Side-chain replacements in a nanobody designed against a phage terminase subunit

The target is the small subunit of a P27 family phage terminase from Bacillota, or possibly one domain of it.

Target sequence: MLTDKKITIRTNKIRNETIEKMRSLGVYREEFAIPIQRYADMRMQYDILCKTWRETGCKVTEKYTNKAGATNVRKAPLYLSMENLRRELIEMENLFGLTPKGLKAIKSKGLEQGKKSALGEALEKLEHKS

Starting nanobody, numbered sequentially along the chain: QVQLQESGGGSVQAGGSLRLSCVASGSISSILMTDWYRQAPGKQRELVAGIFYNGMLIYGDFVKGRFTISRDNAKNTVYLQMDSLKPEDTAVYYCAAIAVEDDGELERYWGHGTQVTVSS

Predicted complex (target, then binder):
Amino acid sequence: MLTDKKITIRTNKIRNETIEKMRSLGVYREEFAIPIQRYADMRMQYDILCKTWRETGCKVTEKYTNKAGATNVRKAPLYLSMENLRRELIEMENLFGLTPKGLKAIKSKGLEQGKKSALGEALEKLEHKS
Amino acid sequence: QVQLQESGGGSVQAGGSLRLSCVASGSISSILMTDWYRQAPGKQRELVAGIFYNGMLIYGDFVKGRFTISRDNAKNTVYLQMDSLKPEDTAVYYCAAIAVEDDGELERYWGHGTQVTVSS
């Protein structure tokens, strides 16, 4: 099955929004293109799971009855899938500097690599263009 | 707009196998996920299995390796192979899909369902 233009457009919107946020924070680099694409694909999957979860009653837990007739409670399988994907998405957002923790980590390492932050270098470039 | 048609349901003895088919038509290239649900009388509908546009799979916990979802893109068909069937698998099985609409929103489409009956 060929990927529809609508699927590609939706995925690219997520990708481009992520890039723009990273640029506004001064943390975007072209070396991140592949991880950012993977992130956008995972966001698409997460949106699908969330829609399914809402349509099936927003269950966080479910009852199940064992063969002995006892009823127990467990996390709903769909909710577990959402939790796992959410965790992976948050980890990628940290790596992209899109959280306070991730942004702080990038600024600390960026200082080692360039003696100035990536933000400081971006501001200098904008000033020269003015 | 997506239309879904299930087939392959029927009656089988415990321990037997069935293969359900779901044929999609209409705007099939916008489908993000095709999935199977089941609903027994007096019970809530539950997710059995799903296959994403990128090939990722999800299964309900009760499946425990007995069911396999697969896809044939040339036929626009999604299959549910059900092995080691038990009487508690008796239910109406529904094919469903999520698609991207022209406005970028996600919409859910449902088939009419096919009965699976597993006798002791």

All structures and binding changes here are computed by a model of the interface, and none is measured.

1. On the model's reading, N54D in the binder's CDR2 is a gain for binding over the starting design. The asparagine only grazes target Q45, whereas the aspartate forms a hydrogen bond with it, and binder I58 also comes to rest against target L49. A carboxylate is a strong acceptor for a glutamine amide, which plausibly explains the gain. N54D becomes part of the baseline, the best design so far.

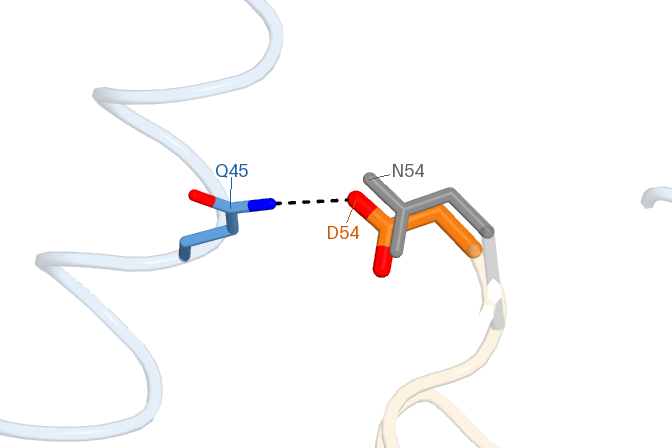
N54D beside target Q45, with the old side chain in gray, the new one in orange and the target in blue. Here and below, any dashes link polar atoms that lie close in one sampled model; the text counts only contacts that most of the models share.

2. Benchmarked against the baseline, the F52W variant ranks far lower for predicted binding. Both rings at this CDR2 position lie against Q45, I48 and L49 on a target helix. The neighbours, however, suffer: binder Y53 loses target I7 and I48, and binder M56 loses target Q45, although binder I58 reaches target L78. The larger indole probably disturbs the fit of the surrounding loop. F52 is retained.

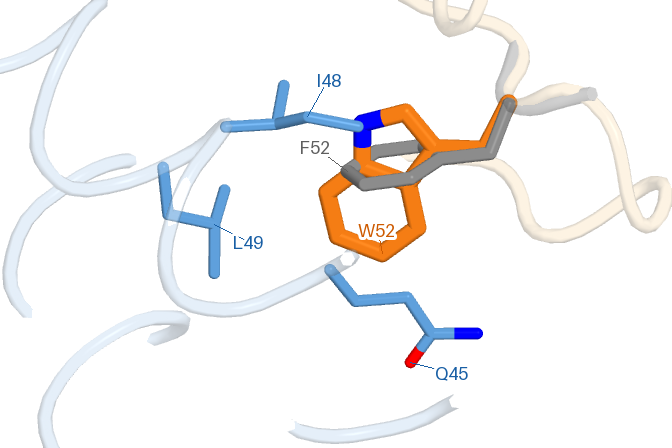
F52W with target Q45, I48 and L49.

3. If S29H and F52W are made together, the binder is expected to bind far worse. In CDR1, S29 lies against target D4 and hydrogen-bonds to it, including backbone to backbone; histidine keeps the contact but not the bonds. Tryptophan retains the partners of F52, while the bond from binder D54 to target Q45 disappears. Since F52W is very costly alone, the share of S29H cannot be judged. Neither is kept.

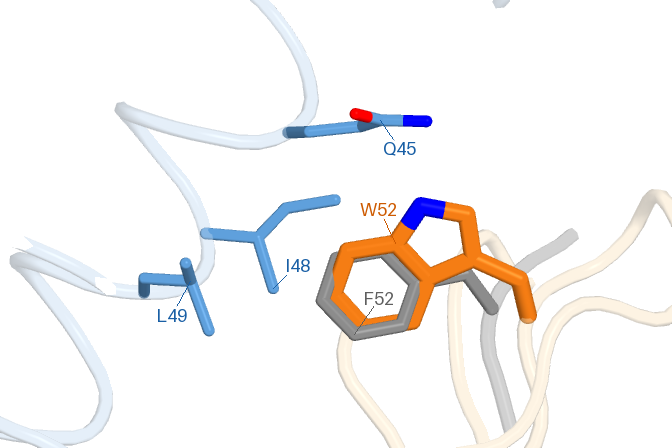
F52W in the paired variant, with target Q45, I48 and L49.

4. By the model's estimate, E101Y in CDR3 is a loss for binding. Glutamate and tyrosine both sit at the margin of target K6, so the contacts do not explain the result. One possibility is that the negative charge helps at a distance, since this stretch of the target helix carries K6 and R10. The baseline keeps E101.

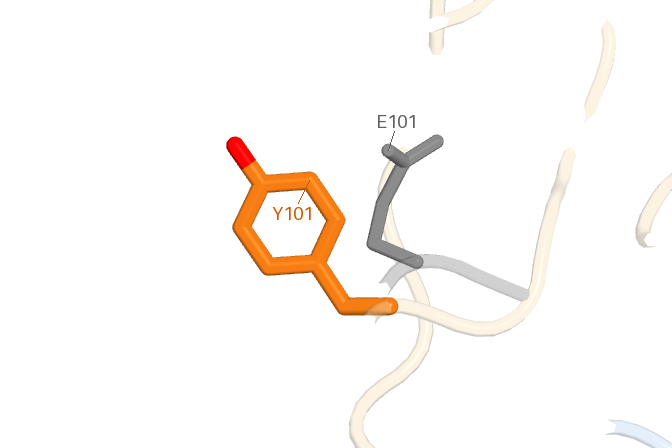
E101Y, with no target residue near enough to be drawn.

5. Compared with the baseline, the L32K variant ranks far lower for predicted binding. This CDR1 leucine rests on a hydrophobic patch formed by target I7, M44 and I48. Lysine keeps I48 and reaches target T8, but leaves I7 and M44, and binder S29 loses its hold on target D4. The patch offers nothing to neutralize a positive charge and seems to need a closely fitting nonpolar group. L32 stays.

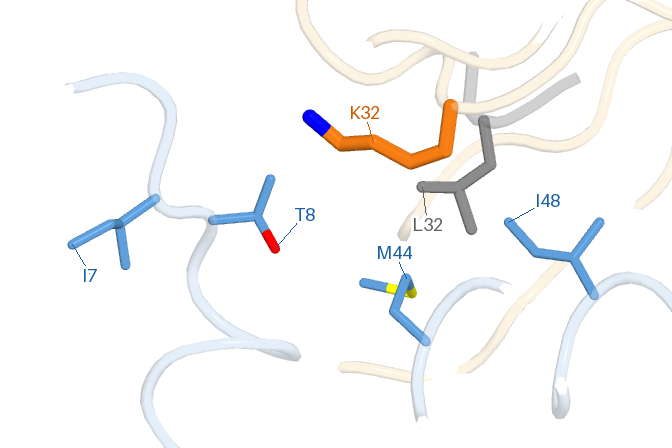
L32K with target I7, T8, M44 and I48.

6. If M56R is made in CDR2, the binder is predicted to bind worse. Arginine preserves the methionine's contact with target Q45 and adds a hydrogen bond to it. Meanwhile binder Y53 parts from target I48, and binder I58 from target L49. The new polar bond apparently does not repay the lost hydrophobic contact, and the replacement is dropped.

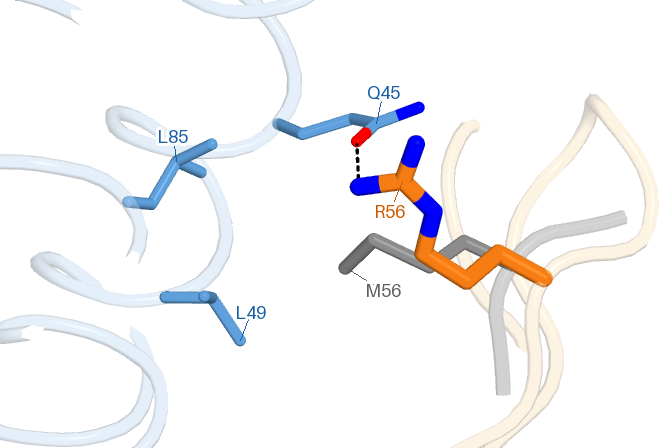
M56R with target Q45, L49 and L85.

7. As modelled, E101F is a loss for binding. The glutamate's slight contact with target K6 gives way to a ring with no stable partner. Farther off, binder S29 loses its backbone bond to target D4, binder S30 leaves D4 as well, and binder I58 leaves target L49. Both aromatic replacements at this position fare worse, which is consistent with a useful charge being removed for nothing in return. E101 remains.

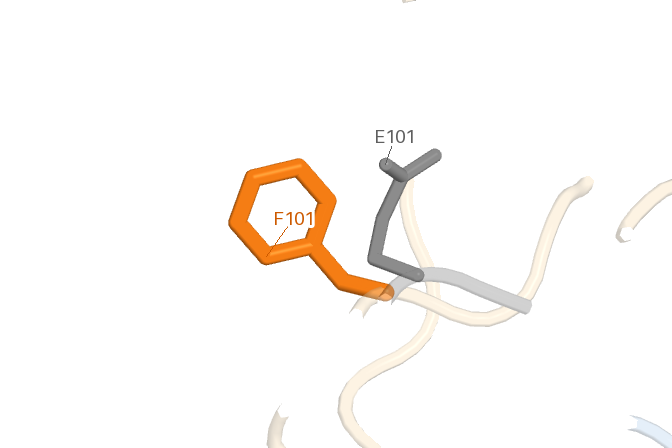
E101F, with no target residue within drawing range.

8. Set against the baseline, the S29G variant ranks higher for predicted binding. Glycine gives up the serine's side-chain interactions with target D4 but preserves the backbone-to-backbone hydrogen bond. Binder M56 gains contact with target L49, while binder S30 loses D4 and framework Q44 loses its bond to target K59. These changes do not readily explain a gain, though glycine's flexibility may let CDR1 meet the target's N-terminal loop with less strain. S29G is carried forward.

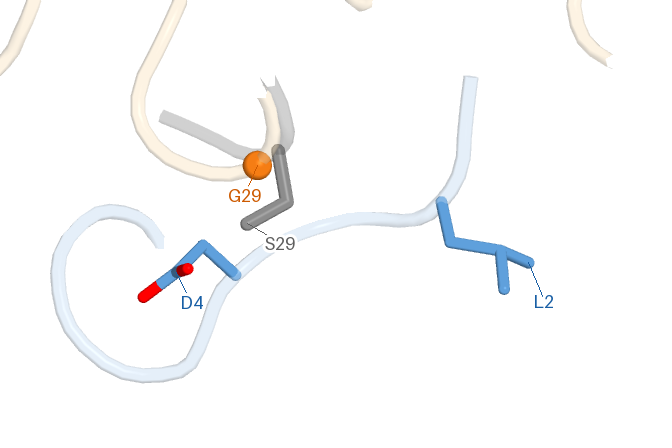
S29G with target L2 and D4.

9. With L32F and F52V made together, the binder is expected to bind far worse. Phenylalanine at position 32 keeps target M44 and I48 but loses I7. Valine at position 52 has no lasting contact, where the original ring covers target Q45, I48 and L49. Both replacements thin the hydrophobic centre of the interface, presumably through mismatched size, but their effects cannot be separated. Both are discarded.

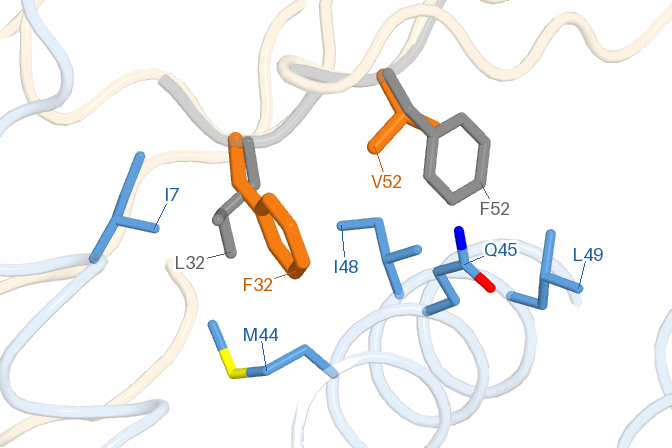
L32F and F52V with target I7, M44, Q45, I48 and L49.

10. In the model's view, Y53R in CDR2 is neutral for binding. Tyrosine touches target I7 and I48; arginine keeps I7, leaves I48, and extends to target M1 and a hydrogen bond with the backbone of target L2. Elsewhere, binder L106 gains target I48, while binder M33 and M56 lose target T52 and L49, respectively. The gains and losses seem to cancel, and the baseline is unchanged.

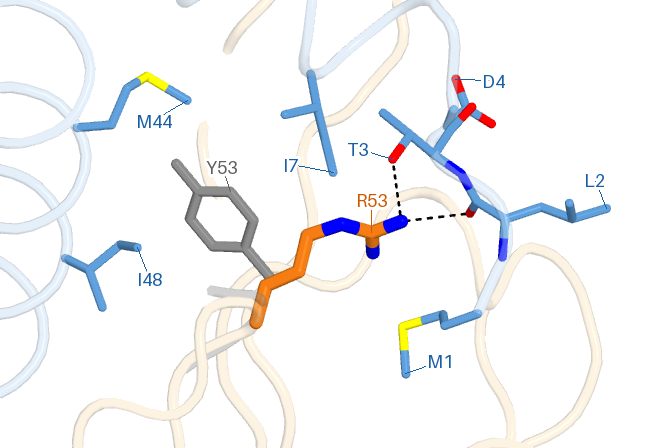
Y53R with target M1, L2, T3, D4, I7, M44 and I48.

11. Relative to the baseline, the variant combining M33F and Y53R ranks higher for predicted binding. In CDR1, methionine touches target I48 and T52, and phenylalanine only I48. Binder I98 and L106 also close on I48, though binder M56 withdraws from the target. Arginine again reaches target M1, I7 and the L2 backbone, and now hydrogen-bonds to T3 as well. Because Y53R alone is neutral, the gain appears to require M33F, by itself or in cooperation with the arginine; a rigid ring may help organize the nonpolar cluster around I48. Both enter the baseline.

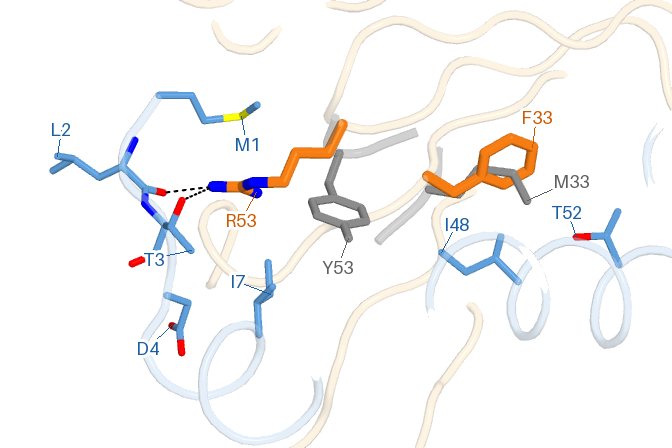
Y53R and M33F with target M1, L2, T3, D4, I7, I48 and T52.

12. If L106A is made in CDR3, the binder is predicted to bind worse. Leucine spans two target helices, touching R10 on one and D47, I48 and K51 on the other. Alanine offers only a backbone hydrogen bond to K51. Although most of these partners are charged, the carbon portions of their side chains provide a nonpolar surface, which a methyl group is probably too short to cover. L106 is retained.

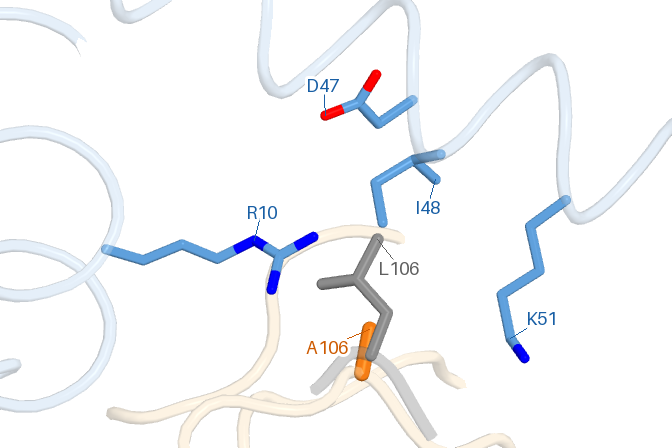
L106A with target R10, D47, I48 and K51.

13. According to the model, I58V together with R108K is a large loss for binding. In CDR2, the shorter valine only brushes target L49 and S81, whereas isoleucine sits firmly on L49. In CDR3, lysine maintains the salt bridge to target E55 but lacks the arginine's close packing with E55 and its hydrogen bond to target T52. This variant alone cannot apportion the loss, and the pair is rejected.

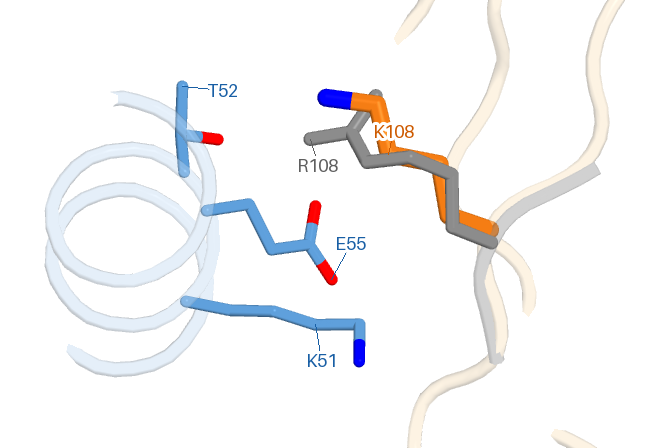
R108K with target K51, T52 and E55.

14. Benchmarked against the baseline, the G104Y variant ranks about equally for predicted binding. The backbone hydrogen bond from this CDR3 position to target R10 survives, and the ring adds contact with target K6, I9 and K13. There is evidently room for a large side chain, but its contacts may be too exposed to contribute much. The baseline keeps glycine.

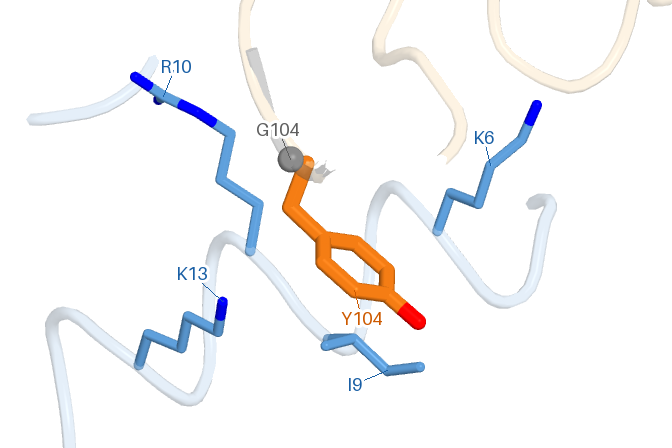
G104Y with target K6, I9, R10 and K13.

15. If I58V is made alone, the binder is expected to bind about equally well. Firm contact with target L49 becomes a light touch on L49, L78 and S81, and binder R53 gains a hydrogen bond to the backbone of target M1. This tolerance points to R108K, alone or in combination, as the source of the loss in variant 13. Arginine's broad guanidinium group can engage target T52 and E55 together, which lysine does not reproduce. I58 stays.

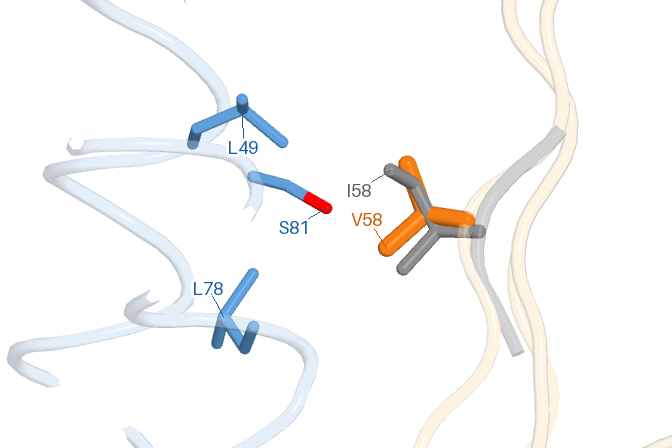
I58V with target L49, L78 and S81.

16. On the model's reading, the CDR3 pair I98L and E107R is a loss for binding. Leucine touches target I48 and K51 just as isoleucine does, and position 107 stays at the fringe of K51 with either side chain. The contacts therefore give no explanation. Reversing the charge near a lysine could be unfavourable, as could the altered branching at position 98, but neither is tested alone. Neither is adopted.

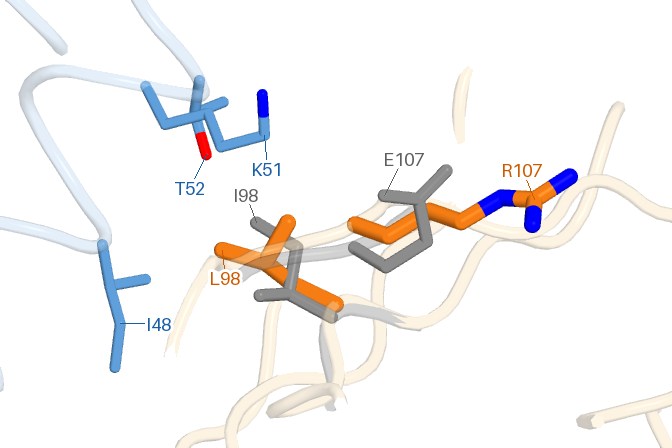
I98L and E107R with target I48, K51 and T52.

The best design overall is variant 11, which carries S29G, M33F, Y53R and N54D. Its predicted binding is far better than that of the starting nanobody, and its interface is modelled with confidence.

Final sequence: QVQLQESGGGSVQAGGSLRLSCVASGSIGSILFTDWYRQAPGKQRELVAGIFRDGMLIYGDFVKGRFTISRDNAKNTVYLQMDSLKPEDTAVYYCAAIAVEDDGELERYWGHGTQVTVSS

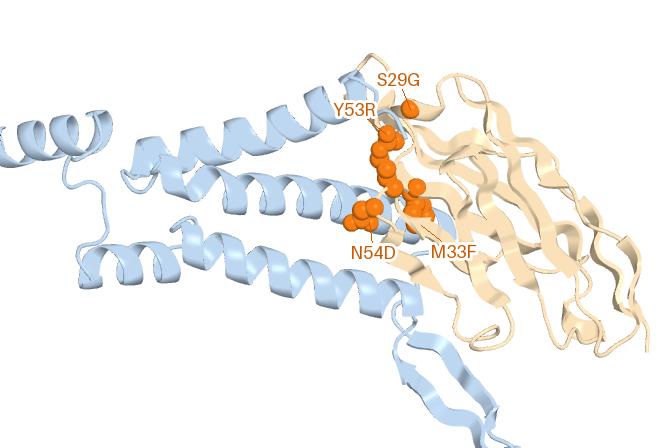
The final complex, with the target in pale blue, the binder in pale orange and the side chains that differ from the start as orange spheres.

The predictions favour a well-fitted hydrophobic centre around target I48, extending to I7, M44 and L49. The binder supplies it with leucine at positions 32 and 106, phenylalanine at 33 and 52, and isoleucine at 98. Around this centre, they favour aspartate at 54 to accept a hydrogen bond from target Q45, and arginine at 108 to engage target T52 and E55. The target's N-terminal loop is met by the backbone of glycine 29 and by arginine 53, which is part of a gain only alongside F33. Acidic binder residues appear to suit the basic stretch of the target, where binder D102 pairs with K6 and binder E101 is preferred to either aromatic tried.

The predictions disfavour a charge at binder position 32, a larger ring at 52, arginine at 56, a truncated side chain at 106 and, by inference, lysine at 108. Positions 58 and 104 tolerate the replacements tried. An added hydrogen bond or contact does not by itself improve predicted binding, particularly when it comes at the expense of packing around target I48 and L49.